# A nanobody against a TlpA family disulfide reductase, step by step

Target, the TlpA family protein disulfide reductase from Massilia, numbered sequentially: MKFRAARWLSCLAGLVLAGAAHAATVPAPGQQVALPQLAAAAGVSPSLMQGKVVVVAWFASWCPYCMHEAPQLQRLFAANQDRIVVVGVNVEKGDPGQAAKVKEWVARFGWTFPVVLDGTALERVTGKPKGIPSMVVLGRSGVVHQVESGEMLDEDFEDIAAFARREVP

Starting nanobody (VHH), also numbered sequentially: QVQLQESGGGLVQPGGSLRLSCAASGSIGRIYKMGWYRQVPGKERELVATIDDAGVEEFADSARGRFTISRGNAKNTVYLQMNNLKPEDTAVYYCWSVFLGRHARNTWGQGTQVTVSS

Structures and binding outcomes alike are computed here; none has been measured in the laboratory.

## Step 1: G101F

G101 sits in the middle of the nanobody's CDR3 loop. It has no side chain to offer, but its backbone hydrogen-bonds to target Y65. The swap puts a large aromatic ring at this point.

Predicted affinity decreases. In the model, F101 makes no steady contact with the target, and the hydrogen bond to Y65 is gone. A likely reason is size: a bulky ring may not fit where glycine left the loop close to the target. The starting design remains the best design so far, with G101 in place.

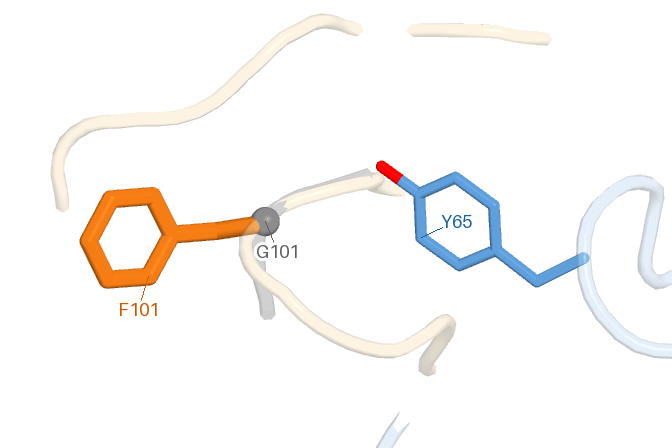
G101F in close-up, with the old side chain in gray, the new one in orange and target residue Y65 in blue. Dashes in these pictures mark polar contacts in a single prediction; a bond that most other predictions lack is treated as absent in the text.

## Step 2: R105I

R105 lies near the end of CDR3. Its long, positively charged side chain makes only slight contact with target W62. The swap replaces it with isoleucine, which is shorter, uncharged and greasy.

This swap is predicted to boost binding, and I105 is carried forward. The listed contact hardly changes, since I105 also just grazes W62, so contacts alone don't explain the gain. One possible factor is charge: target K130 is nearby and also positive, so losing the arginine may remove some repulsion.

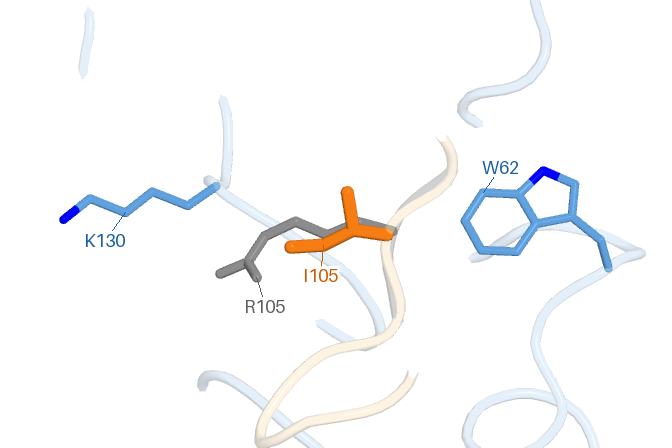
R105I in close-up, with target residues W62 and K130.

## Step 3: V98Y

V98 is in the first half of CDR3, where its compact, greasy side chain rests against target W62. The swap brings in tyrosine, which is aromatic like W62 but much larger than valine and carries a hydroxyl group.

Predicted affinity decreases sharply. The model no longer settles on a reliable placement for the nanobody, so there are no new contacts to interpret. Tyrosine's extra bulk may be more than this spot can take. V98 stays.

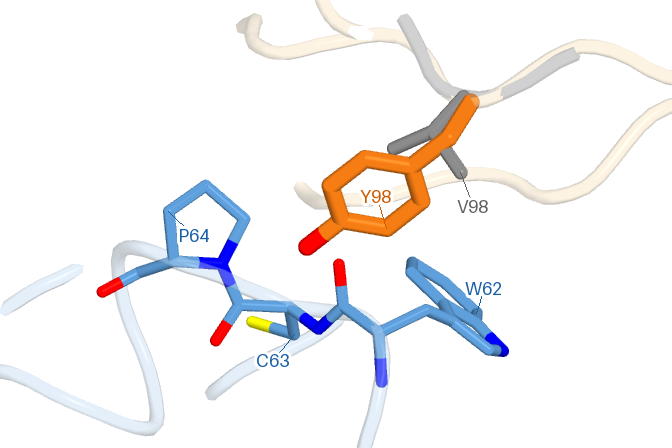
V98Y laid onto the earlier design's pose, with target residues W62, C63 and P64.

## Step 4: G101V

This step returns to G101, whose backbone still hydrogen-bonds to target Y65 in the best design so far. Valine is much smaller than phenylalanine, but it still adds a branched side chain where glycine has none.

The swap is predicted to diminish binding by a wide margin, and once again the model finds no dependable pose. Even a modest side chain may crowd this position, and a branched one also makes the backbone less flexible than glycine does. The best design so far keeps G101.

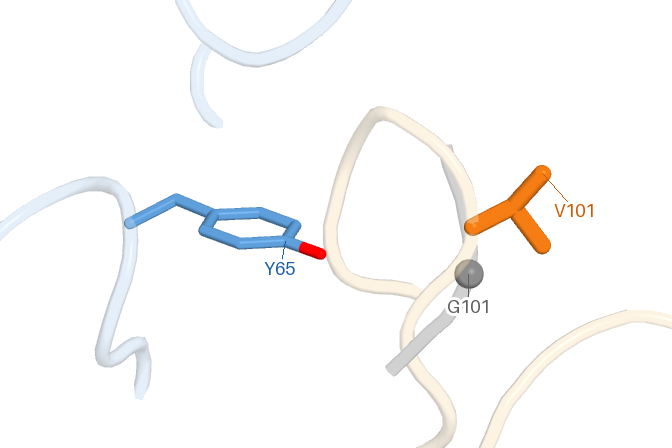
G101V in close-up, with target residue Y65.

## Step 5: N106D

N106 comes just after I105 in CDR3 and lies against target W62. Aspartate has nearly the same size and shape as asparagine, but it exchanges a neutral amide for a negative charge.

Predicted affinity increases, so D106 joins I105 in the best design so far. The new side chain keeps its contact with W62, yet it also sits close to target D95, which is negative too. That pairing should be mildly unfavorable, so the contacts don't explain why the aspartate does better.

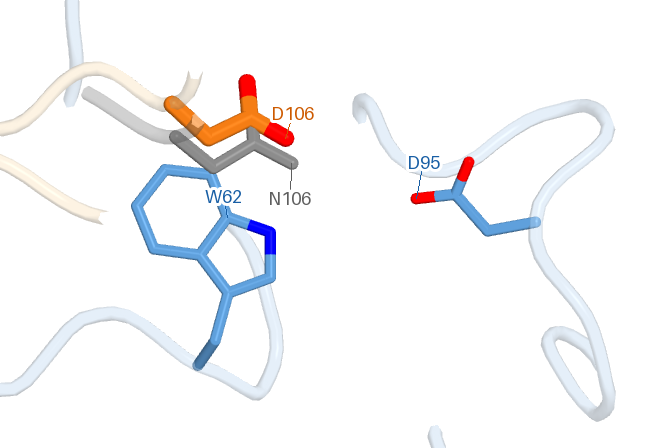
N106D in close-up, with target residues W62 and D95.

## Step 6: H103T

H103 is in the second half of CDR3. Its ring touches target G131, and its side chain hydrogen-bonds to target S149. Threonine is smaller and has a hydroxyl and a methyl group in place of the ring.

The swap is predicted to boost binding, and T103 is carried forward. The hydrogen bond to S149 is lost, but T103 now sits against G131, I132 and S149 together. Its neighbor A104 also gains contact with W62. The likely reason is fit: a compact side chain seems to nestle among these target residues better than a broad ring.

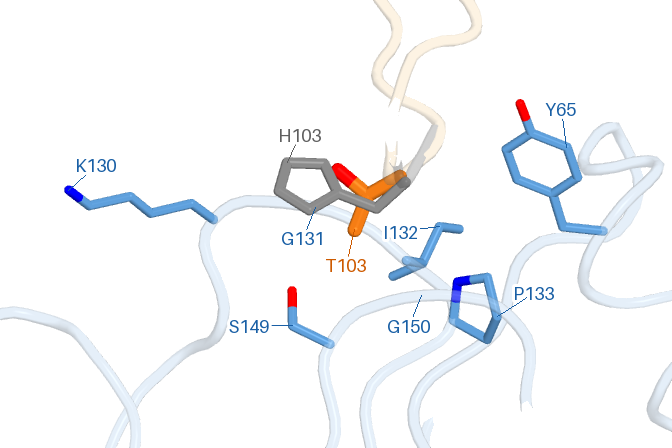
H103T in close-up, with target residues Y65, K130, G131, I132, P133, S149 and G150.

## Step 7: Y32R

Y32 belongs to CDR1, and its aromatic ring lies against target P64. Arginine gives up that ring for a long, flexible, positively charged chain.

Predicted affinity decreases. R32 has only a glancing contact with P64. Elsewhere, E44 in the nanobody framework loses its contact with target P96, and A104 shifts from W62 to C63. Rings and prolines tend to stack well, so the missing aromatic surface is a plausible cause. Y32 is retained.

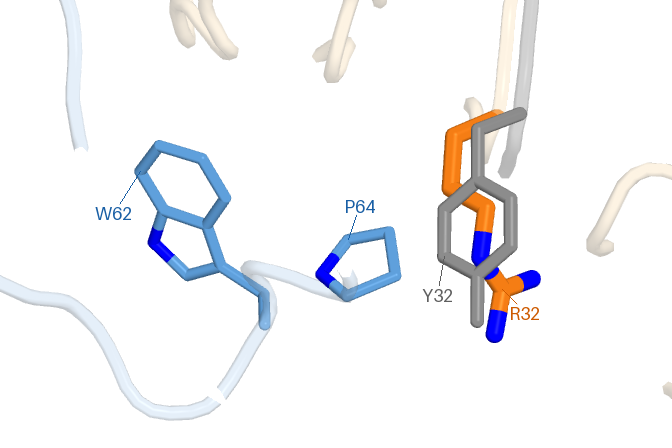
Y32R in close-up, with target residues W62 and P64.

## Step 8: Y32I

The same CDR1 position is changed again, and Y32 is still resting on target P64 beforehand. Isoleucine is greasy, like much of tyrosine's surface, but it is smaller and has no ring.

Predicted affinity falls by a large amount. I32 does keep its contact with P64, so that touch alone is not enough. Framework residues Y37 and E44 both lose P96, while L47 gains it, which suggests the nanobody sits differently. D106 also moves away from D95, but any relief from that does not rescue the design. As with arginine, what is missing is the aromatic ring. The best design so far keeps Y32.

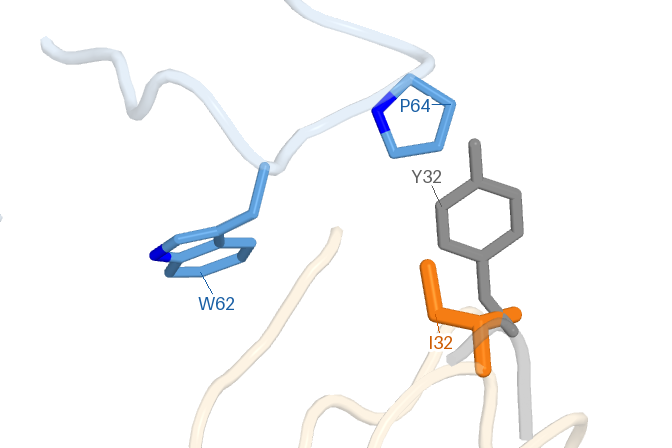
Y32I in close-up, with target residues W62 and P64.

## Step 9: T103G

T103, carried forward from step 6, touches target G131, I132 and S149. Glycine removes its side chain entirely.

The swap is predicted to diminish binding severely. G103 makes only faint contact with Y65 and I132, and the contacts with G131 and S149 disappear. The simplest reading is that this pocket needs something to fill it, and glycine has nothing to give. T103 stays.

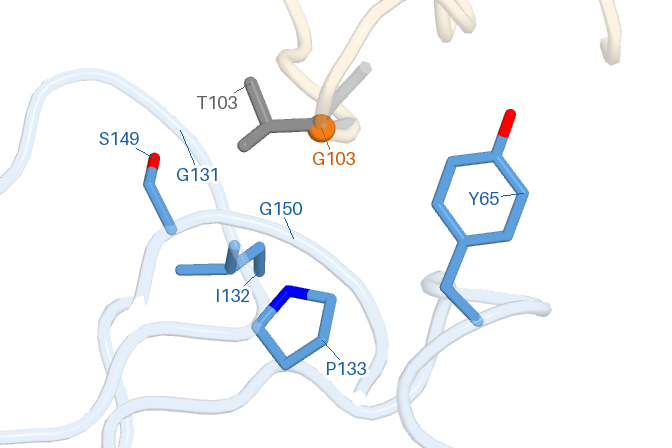
T103G in close-up, with target residues Y65, G131, I132, P133, S149 and G150.

## Step 10: D106E

D106 lies against target W62, with the like-charged D95 close by. Glutamate has the same negative charge on a side chain one carbon longer.

Predicted affinity drops steeply. E106 only skims W62, and two other contacts go as well: E44 with P96, and A104 with W62. Because the charge is unchanged, length is the likely culprit, with the longer chain fitting poorly beside the tryptophan. D106 remains in the best design so far.

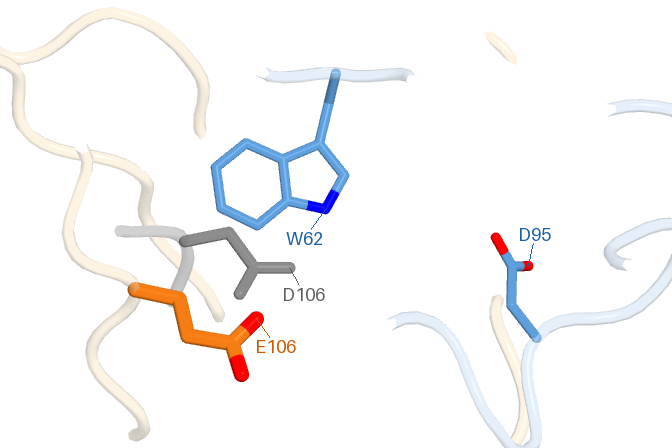
D106E in close-up, with target residues W62 and D95.

## Step 11: A104T

A104 sits at the heart of the CDR3 contact. Its small methyl group touches target W62 and Y65, while its backbone hydrogen-bonds with the backbone of target I132. Threonine is somewhat larger and more polar.

Predicted affinity decreases. The backbone hydrogen bond survives, and T104 still meets W62, but it trades Y65 for C63. Framework E44 loses P96 too. The added bulk probably strains a close fit. A104 is kept.

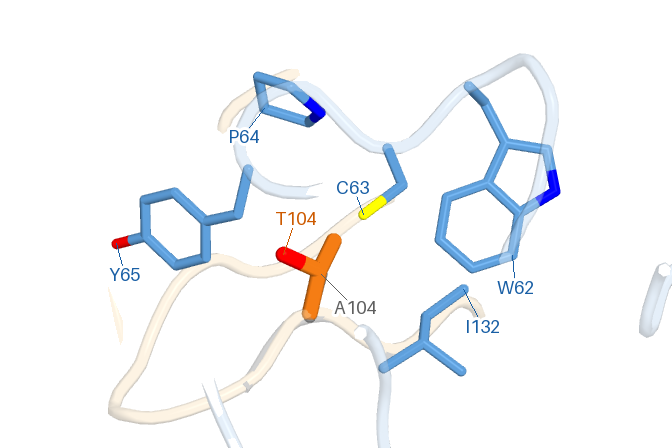
A104T in close-up, with target residues W62, C63, P64, Y65 and I132.

## Step 12: G101Q

G101 is changed once more, with its backbone still bonded to target Y65. Glutamine brings a long, polar, uncharged and flexible side chain.

This swap, too, is predicted to diminish binding. Here the backbone hydrogen bond to Y65 is preserved, so its loss can't be the reason. Instead, contacts vanish elsewhere: E44 with P96, and A104 with W62. The added side chain may push the loop slightly out of place. G101 stays in the best design so far.

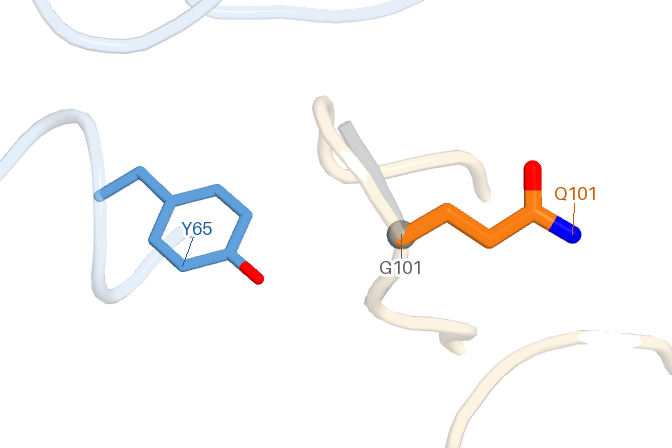
G101Q in close-up, with target residue Y65.

## Step 13: I105L

In the best design so far, I105 rests against target K130. Leucine has the same size and greasiness, with its branch one carbon farther out.

Predicted affinity stays about level. L105 touches G131 rather than K130, and A104 loses W62, yet neither change shifts the outcome noticeably. The two side chains are so alike that near-equivalence is reasonable. With no gain to bank, I105 is retained.

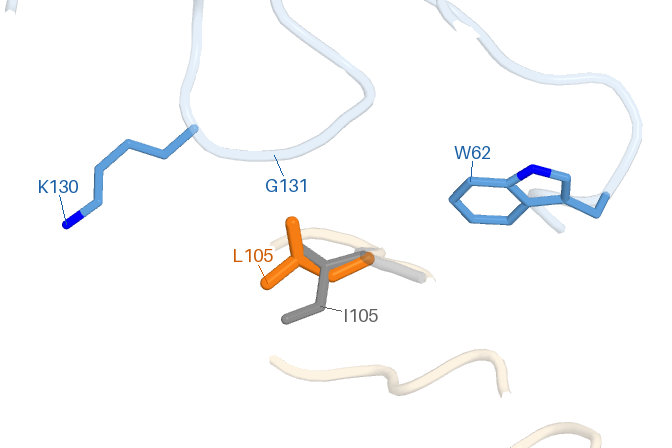
I105L in close-up, with target residues W62, K130 and G131.

## Step 14: A104L

A104 still touches target W62 and Y65 and holds its backbone hydrogen bond with I132. Leucine keeps the greasy character but is considerably larger.

Predicted affinity plunges. L104 retains every one of those contacts, so the trouble shows up around it: Y37 and E44 both lose P96, and L100 loses P64. A bigger side chain in this tight spot probably props the nanobody away from its other contacts. A104 stays.

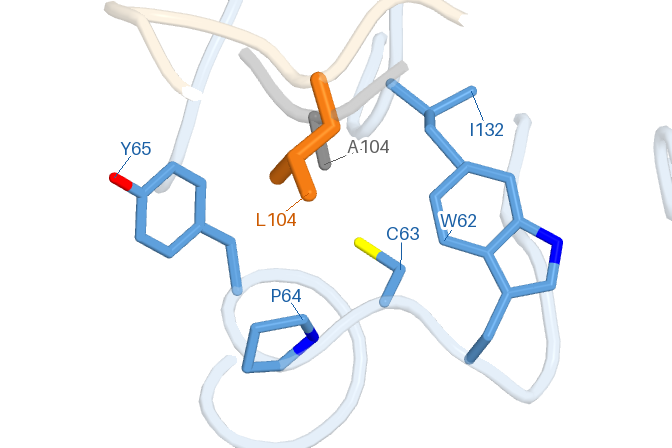
A104L in close-up, with target residues W62, C63, P64, Y65 and I132.

## Step 15: V98P

V98 again starts out resting against target W62. Proline is similar in size, but its ring locks the backbone and removes an N–H group.

The swap is predicted to diminish binding greatly, and the model offers no trustworthy pose. Since proline is no bulkier than valine, its rigidity is the likelier problem, perhaps by bending CDR3 out of shape. V98 is retained.

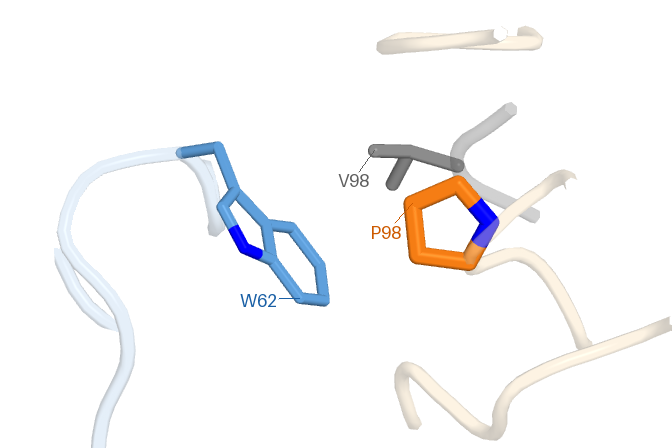
V98P in close-up, with target residue W62.

## The final design

The overall best is the design from step 6, which carries R105I, N106D and H103T. Its predicted affinity is far higher than that of the starting nanobody.

Final nanobody: QVQLQESGGGLVQPGGSLRLSCAASGSIGRIYKMGWYRQVPGKERELVATIDDAGVEEFADSARGRFTISRGNAKNTVYLQMNNLKPEDTAVYYCWSVFLGRTAIDTWGQGTQVTVSS

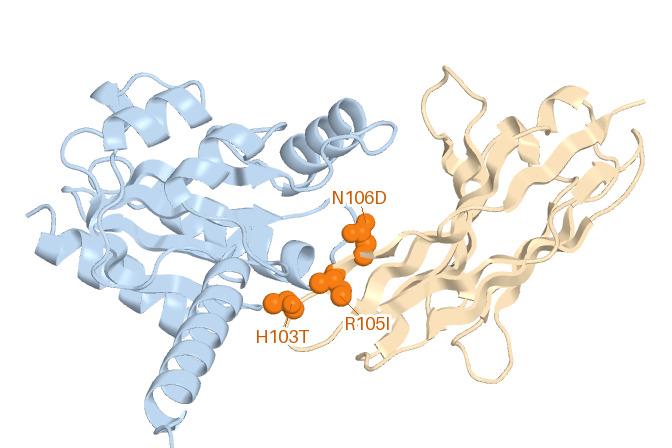
The whole final complex, with the target in pale blue, the binder in pale orange and the side chains that differ from the start as orange spheres.

## What this target wants from a binder

The predictions favor a closely fitted CDR3 lying over target W62, P64 and Y65 and reaching G131, I132 and S149. Small residues matter most at its center. Position 101 favors glycine, as phenylalanine, valine and glutamine all lower predicted affinity, even when the backbone bond to Y65 survives. Position 104 favors alanine, with threonine worse and leucine much worse.

Around that center, side chains need the right size. Position 103 favors threonine over both the larger histidine and the empty glycine. Position 98 favors valine; bulky tyrosine and rigid proline are both best avoided. Position 106 favors a short acid, though its advantage over asparagine remains unexplained, and the longer glutamate is strongly disfavored. Position 105 favors an uncharged, greasy side chain, with isoleucine and leucine about equal and arginine worse.

Outside CDR3, position 32 favors tyrosine's ring against P64. W96 and L100 in CDR3, and Y37 and E44 in the framework, also touch the target in the final model. None of them was varied, so their importance is inferred from contacts alone.